# Editing a nanobody against a hemerythrin-like protein

The starting design was a 124-residue nanobody set against a helical face of a hemerythrin-like domain-containing protein from Holophagaceae. All structures and outcomes here were computed, and none was measured.

Target: MVEVEAALPLKGTTMNLDRYQEHHAEIHGLLEDLNRRLQPGAFDALGARQLMVTLGARLNIHLAFEDRALYPTLLGSPDAAVREKTTAYMNEVGGLKEALTAHLKRWLSTTEVLAAPEPFRVQTLDFLRALERRLRAEDQDFYPFIATRA

Starting nanobody: QVQLQESGGGLVQAGGSLRLSCAASGRISSNYVMGWFRQAPGKEREFVATVRLKLGLIVYADFVKGRFTLSRDNAKNMVYLQMNSLKPEDTAVYYCGAKRGGGFSRDFGPDVYWGQGTQVTVSS

The two are predicted to dock like this:
């Protein structure tokens, strides 16, 4: 049997997305904790800062797995719809990494956070909302799409 | 075709605040990046803050240091820049820009829609 690594051999074969879904579950847990700490009546700026550092590390690992394994495999698919949708998600990774890097650079110092806690709270929530939109799109659209067409 | 109109510039003392608005008209899809650049006399236009419309990802230039907040009203195709703790170094013409997605937020190439600019002057 000739193996084509990038091509899916048969209709109905389900791609294993367990690793990416496990990463999503971990990141969602961090998002829930961060959202609680960023509420105005329960704002924990330094706790939220530390969780952002943890979230950044987990997200960078997740995006690296997508870039190095998931996307190259899907870009080799004979199905043009799979390649097109994958390209769209892949093109967003750069923007997400850019925003994460800029945010962490700005807010890693406890002195900076304590000097401007409300800007930190607002900017962190803005990033979390954007990340949540991405994860939801993957969970509800992208992963089911590639799983059914794989 | 996209048209951009800025408002909200003016003269303010150091430490003061201004709120810039950018109204966009025409065909703007979720694949656009919108935001603010500024240009002081004798300097190149420089990135201030942008939002990628699809996810709402916001990036600020390093010099902002939390003093500026970008926000948007998707229903009205409006992007705002709240500028607090203004310094004389912030004096510039502020331009609203829009480009199709791709590349980094600061990399506005030749196929970018620009507004006419609004002057911000911060006196010491």

Residues are numbered sequentially along each chain, without an antibody numbering scheme.

CDR2 supplied much of the contact. Its R52 and K54 formed salt bridges with the target's E98 and E92, while L55, L57, I58 and V59 lay against the helices. From CDR3, F104 and S105 also met E98. In the framework, Y60 touched the target's Q123, D62 paired with the target's K105, and K65 made a backbone hydrogen bond with the target's R106.

Each mutant carried one edit to the binder and was compared with the current lead, initially this design.

## I58K

Adding I58K to the binder was predicted to tighten binding. In CDR2, isoleucine had rested against the target's D126 with no way to answer its charge. Lysine kept that contact and added a salt bridge, the likely source of the gain. A close approach between the binder's R72 and the target's like-charged R133 also disappeared. This mutant became the current lead.

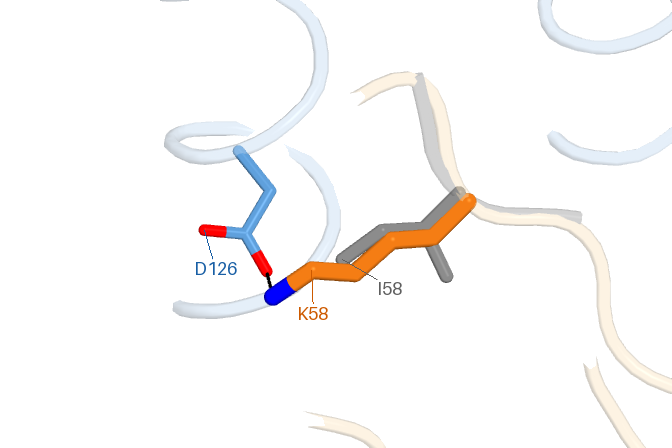
I58K beside the target's D126, with the old side chain gray, the new one orange and target residues blue. Throughout, dashed lines are the polar contacts of just the one model drawn; the text goes by what most predictions agree on, which may be fewer bonds.

## F104L

With F104L, modelled engagement of the target fell far below that of the current lead. The CDR3 phenylalanine had leaned on the target's E98. Leucine touched both G95 and E98 and made a backbone hydrogen bond to the latter, but the binder's R52 lost its G95 contact and E98 salt bridge, and V59 lost touch with E98. The local gains apparently came at the neighbors' expense.

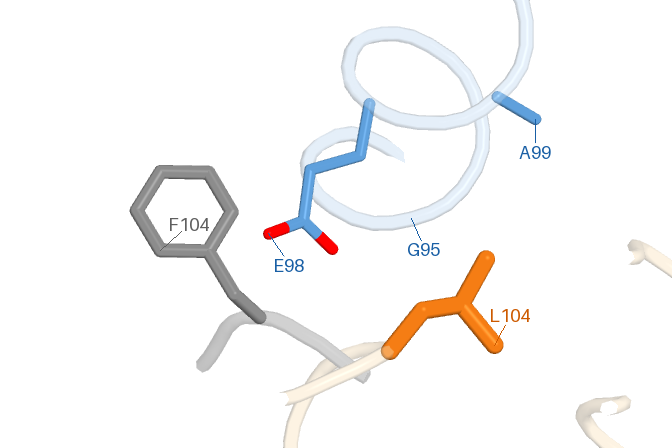
F104L with the target's G95, E98 and A99.

## R52I

Once the binder acquired R52I, the predicted complex was much less stable. Arginine had reached from CDR2 across the target's G95 to pair with E98. Isoleucine is short, branched and uncharged, so it could not replace that salt bridge, and the mutant could not be placed reliably on the target.

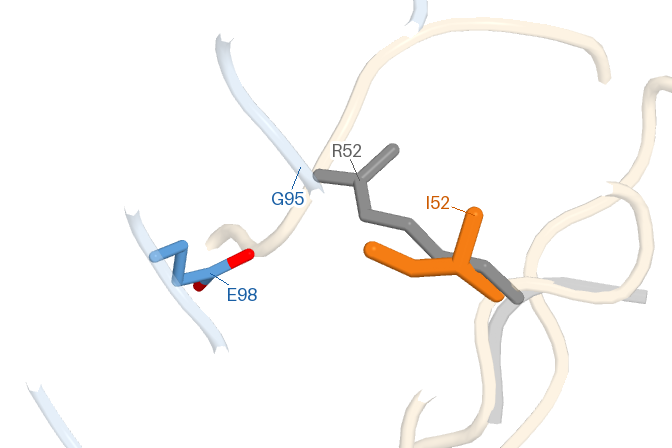
R52I laid onto the earlier design's pose, near the target's G95 and E98.

## V59N

Against the target, the V59N form was predicted to perform far worse than the current lead. Valine in CDR2 had sat against the target's E98 and A99, whereas asparagine kept only E98. The binder's L57 picked up G95, but R52 lost its salt bridge. A polar amide probably made a poor partner for the methyl group of A99.

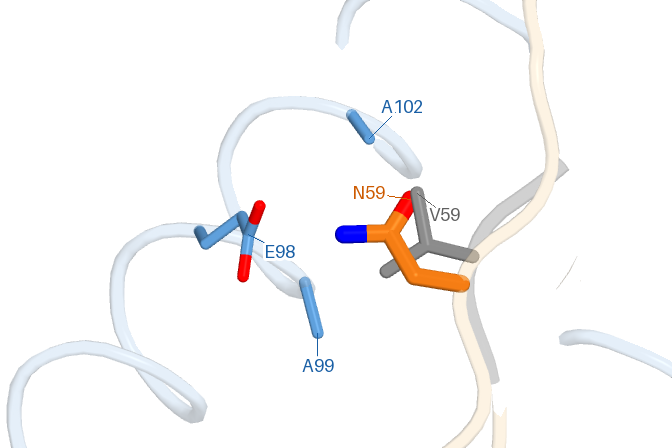
V59N with the target's E98, A99 and A102.

## K54G

K54G was expected to make binding much weaker. The CDR2 lysine had lain along the target's E92 and formed a salt bridge with it, while glycine kept no consistent contact. Losing that pairing plausibly explained the drop, and glycine may also have loosened the loop.

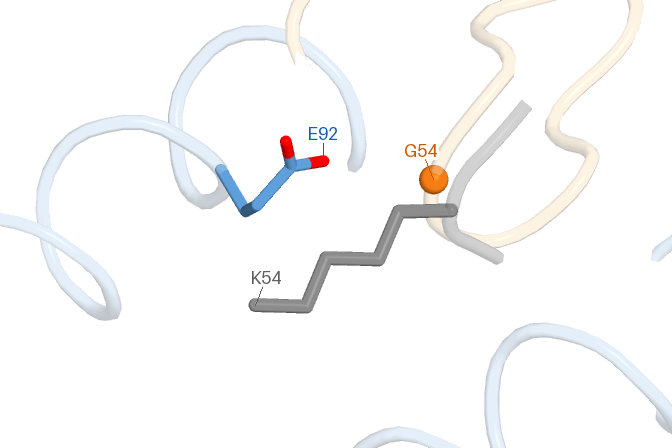
K54G next to the target's E92.

## S105K

The computed effect of S105K on target engagement was a steep decline. This CDR3 serine had hydrogen-bonded to the target's E98 through both backbone and side chain. Lysine only grazed E98, which suggested that an opposite charge could not stand in for a small, well-placed hydroxyl.

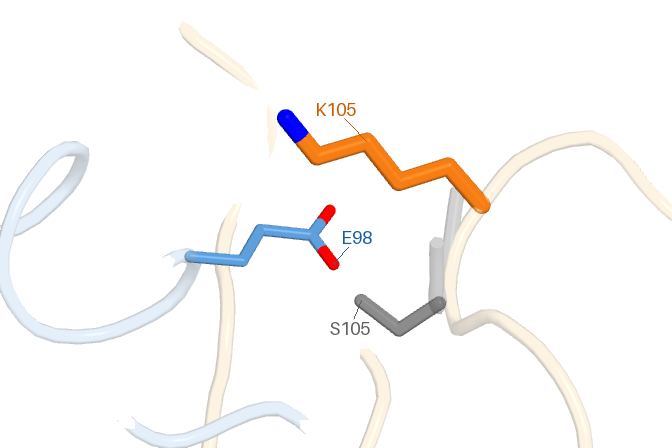
The binder's S105K edit beside the target's E98.

## L57Y

With L57Y in place, the modelled complex became far less stable. The CDR2 leucine had nestled among the target's L96, A99, F127 and A130, a hydrophobic patch. The tyrosine mutant had no dependable binding position, perhaps because its larger, hydroxyl-tipped ring did not fit there.

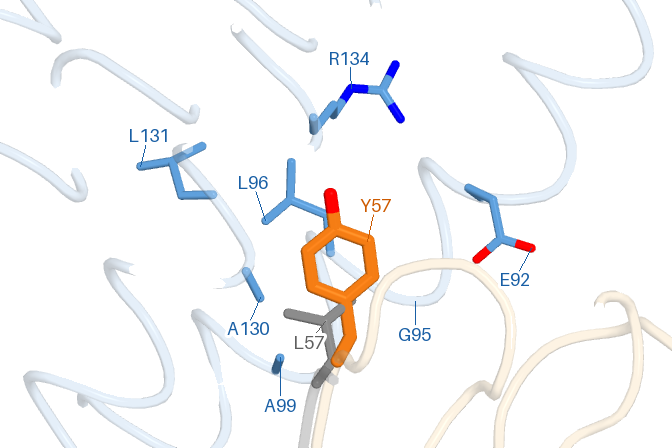
L57Y amid target residues including L96, A99, A130 and L131.

## R106S

The R106S form fared worse than the current lead in the prediction. The binder's R106, in CDR3, had only brushed the target's E98, and serine did the same, so the contacts did not explain the loss. Arginine may have offered longer-range attraction or supported the loop's shape.

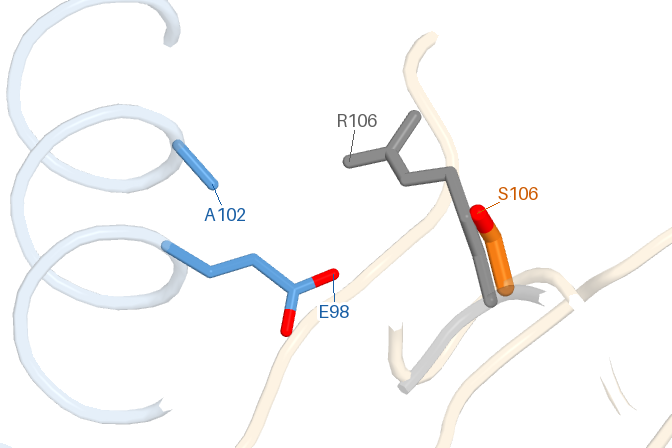
The binder's R106S edit near the target's E98 and A102.

## R52N

Introducing R52N weakened predicted binding sharply. Where arginine had touched the target's G95 and paired with E98, asparagine left the nanobody without a trustworthy placement. Being polar was apparently not enough without arginine's reach and charge.

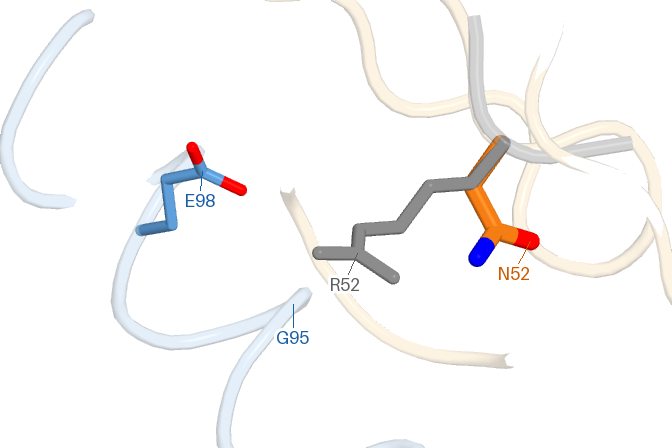
R52N overlaid on the earlier design's pose, with the target's G95 and E98.

## G56Y

G56Y reduced modelled engagement relative to the current lead. The CDR2 glycine had just skimmed the target's A130 and R133, and tyrosine made fuller contact with R133. That added contact did not account for the decline. One possibility is that the loop needed a backbone shape that glycine adopts more easily.

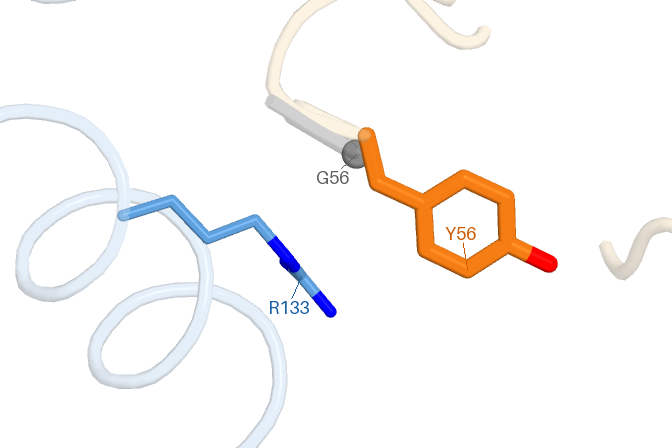
G56Y alongside the target's R133.

## L55E

Given L55E, the binder was expected to form a far less stable complex. In the current lead, this CDR2 leucine lay against the target's E92, A130, R133 and R134, with a backbone hydrogen bond to R133. The glutamate mutant yielded no reliable pose. Despite the nearby arginines, the site seemed to favor a nonpolar group against their carbon stems, and E92 may have repelled the acid.

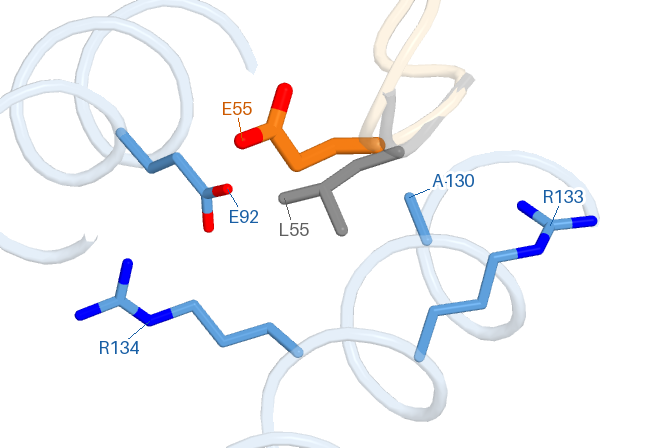
L55E placed on the earlier design's pose, among the target's E92, A130, R133 and R134.

## R52Q

The R52Q form was computed to perform far worse than the current lead. Glutamine is longer than asparagine but still cannot make arginine's salt bridge to the target's E98, and the pose was again uncertain. With isoleucine, asparagine and glutamine all faring alike, a long, positive side chain looked important here.

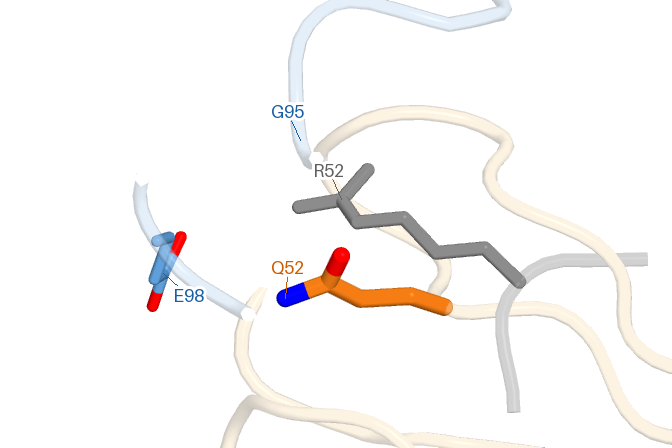
R52Q near the target's G95 and E98.

## R106G

Adding R106G to the binder made predicted binding much weaker. Arginine's faint contact with the target's E98 gave way to no lasting contact. The binder's F104 gained A99, but R52 lost its salt bridge and V59 its contact with E98. Serine and glycine both removed the charge, and glycine's flexibility may have further unsettled CDR3 and its neighbors.

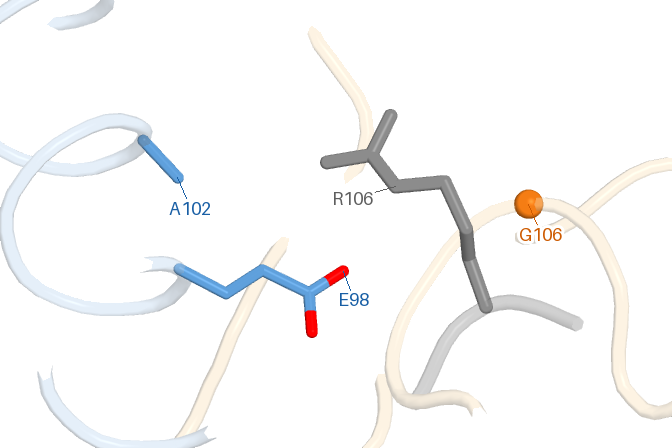
The binder's R106G edit with the target's E98 and A102.

## L55D

Under L55D, predicted engagement dropped far below that of the current lead. Leucine had fitted among the target's E92, A130, R133 and R134, but aspartate, like glutamate, produced no credible placement. Acids of either length thus seemed ill suited to this spot.

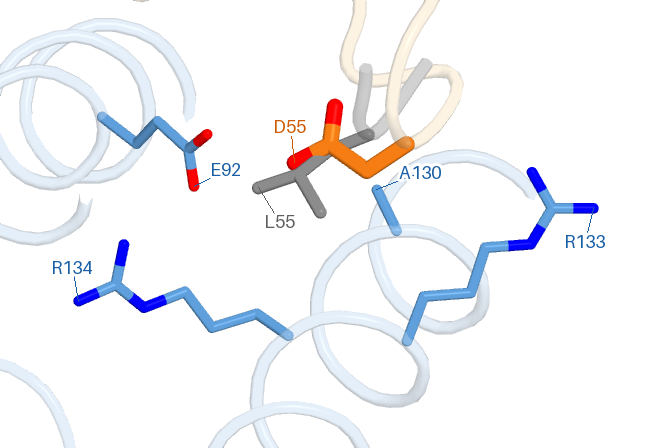
L55D with the target's E92, A130, R133 and R134.

## F104K

Once the binder carried F104K, the modelled complex was more stable. Phenylalanine had pressed against the target's E98, whereas lysine hardly touched it, so direct contacts did not explain the gain. A positive charge near the acid may have helped from a distance, and unlike leucine, lysine left the contacts of R52 and V59 intact. This mutant, carrying I58K and F104K, became the current lead.

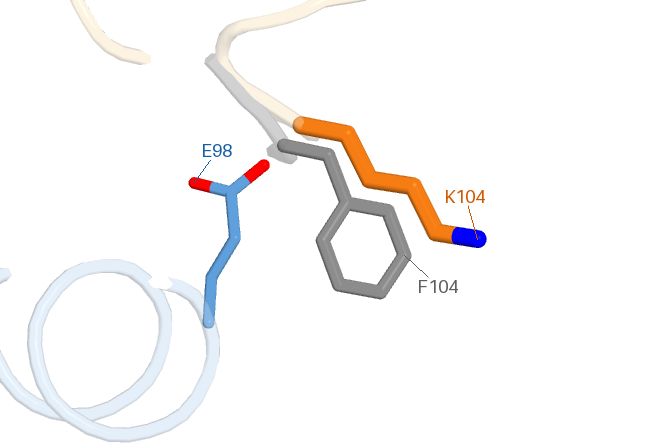
F104K beside the target's E98.

## K58N

The K58N form was predicted to do worse against the target than the current lead. Lysine's close contact and salt bridge with the target's D126 were replaced by a hydrogen bond. Since lysine had also outperformed isoleucine, charge pairing was probably what this position rewarded.

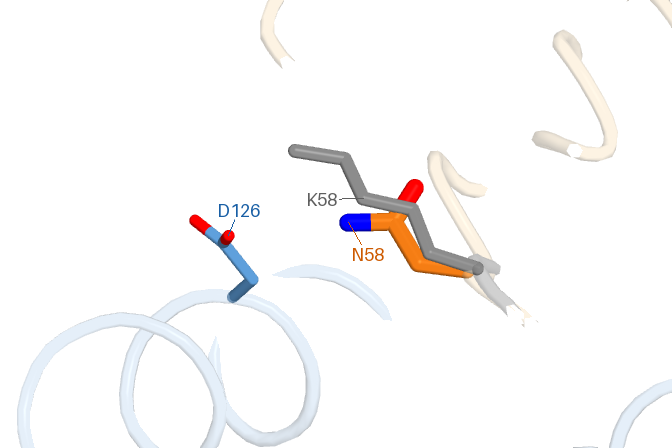
K58N next to the target's D126.

## S105P

S105P was expected to weaken binding greatly. The binder's serine had hydrogen-bonded to the target's E98, but proline has neither a hydroxyl nor a backbone NH to donate, and it made only glancing contact. As with lysine, the missing hydrogen bonds were the likely cost.

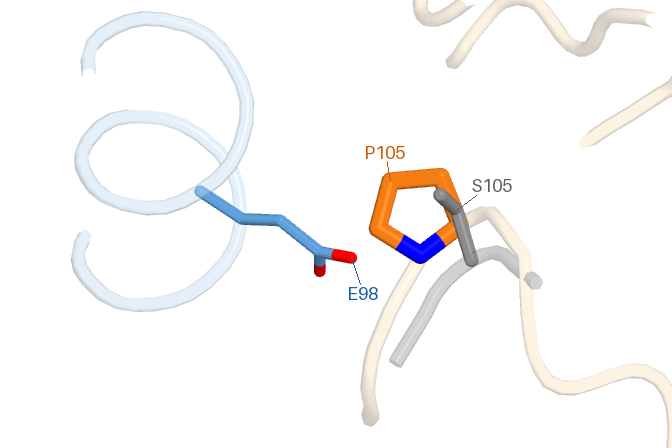
The binder's S105P edit near the target's E98.

## The final design: I58K and F104K

The best design overall kept I58K and F104K. It was predicted to bind far better than the start, with a confidently modelled interface, although the binder's R72 again sat near the target's R133.

Final nanobody: QVQLQESGGGLVQAGGSLRLSCAASGRISSNYVMGWFRQAPGKEREFVATVRLKLGLKVYADFVKGRFTLSRDNAKNMVYLQMNSLKPEDTAVYYCGAKRGGGKSRDFGPDVYWGQGTQVTVSS

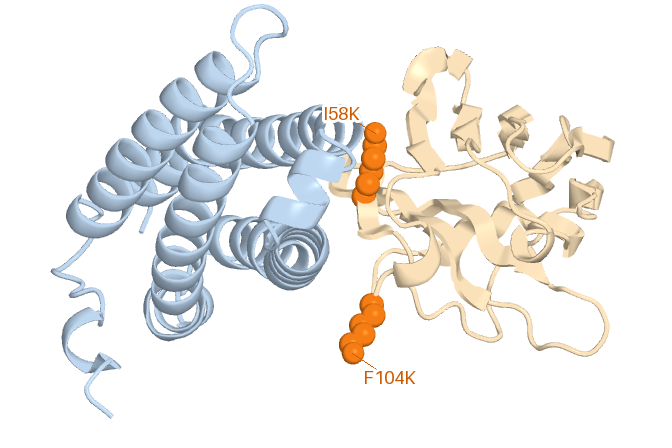
The whole final complex, with the target pale blue, the binder pale orange and the side chains changed by I58K and F104K as orange spheres.

## What this target wants from a binder

The predictions favored positive side chains facing the target's acids: binder R52 at E98, K54 at E92 and K58 at D126. E98 looked like the hub, also taking hydrogen bonds from the binder's small, polar S105. Nearby, binder K104 and R106 were preferred despite making little direct contact.

They also favored aliphatic side chains in CDR2, with L57 in the patch formed by the target's L96, A99, F127 and A130, V59 against A99, and L55 along R133 and R134. The framework contacts from Y60, D62 and K65 persisted but were never tested by an edit.

On the binder, the predictions argued against removing those positive charges, putting acids at 55 or asparagine at 59, placing tyrosine at 56 or 57, and giving up the serine at 105. Leucine at 104 showed a further hazard: new contacts at one position could accompany a worse design when R52 lost its hold on the target's E98.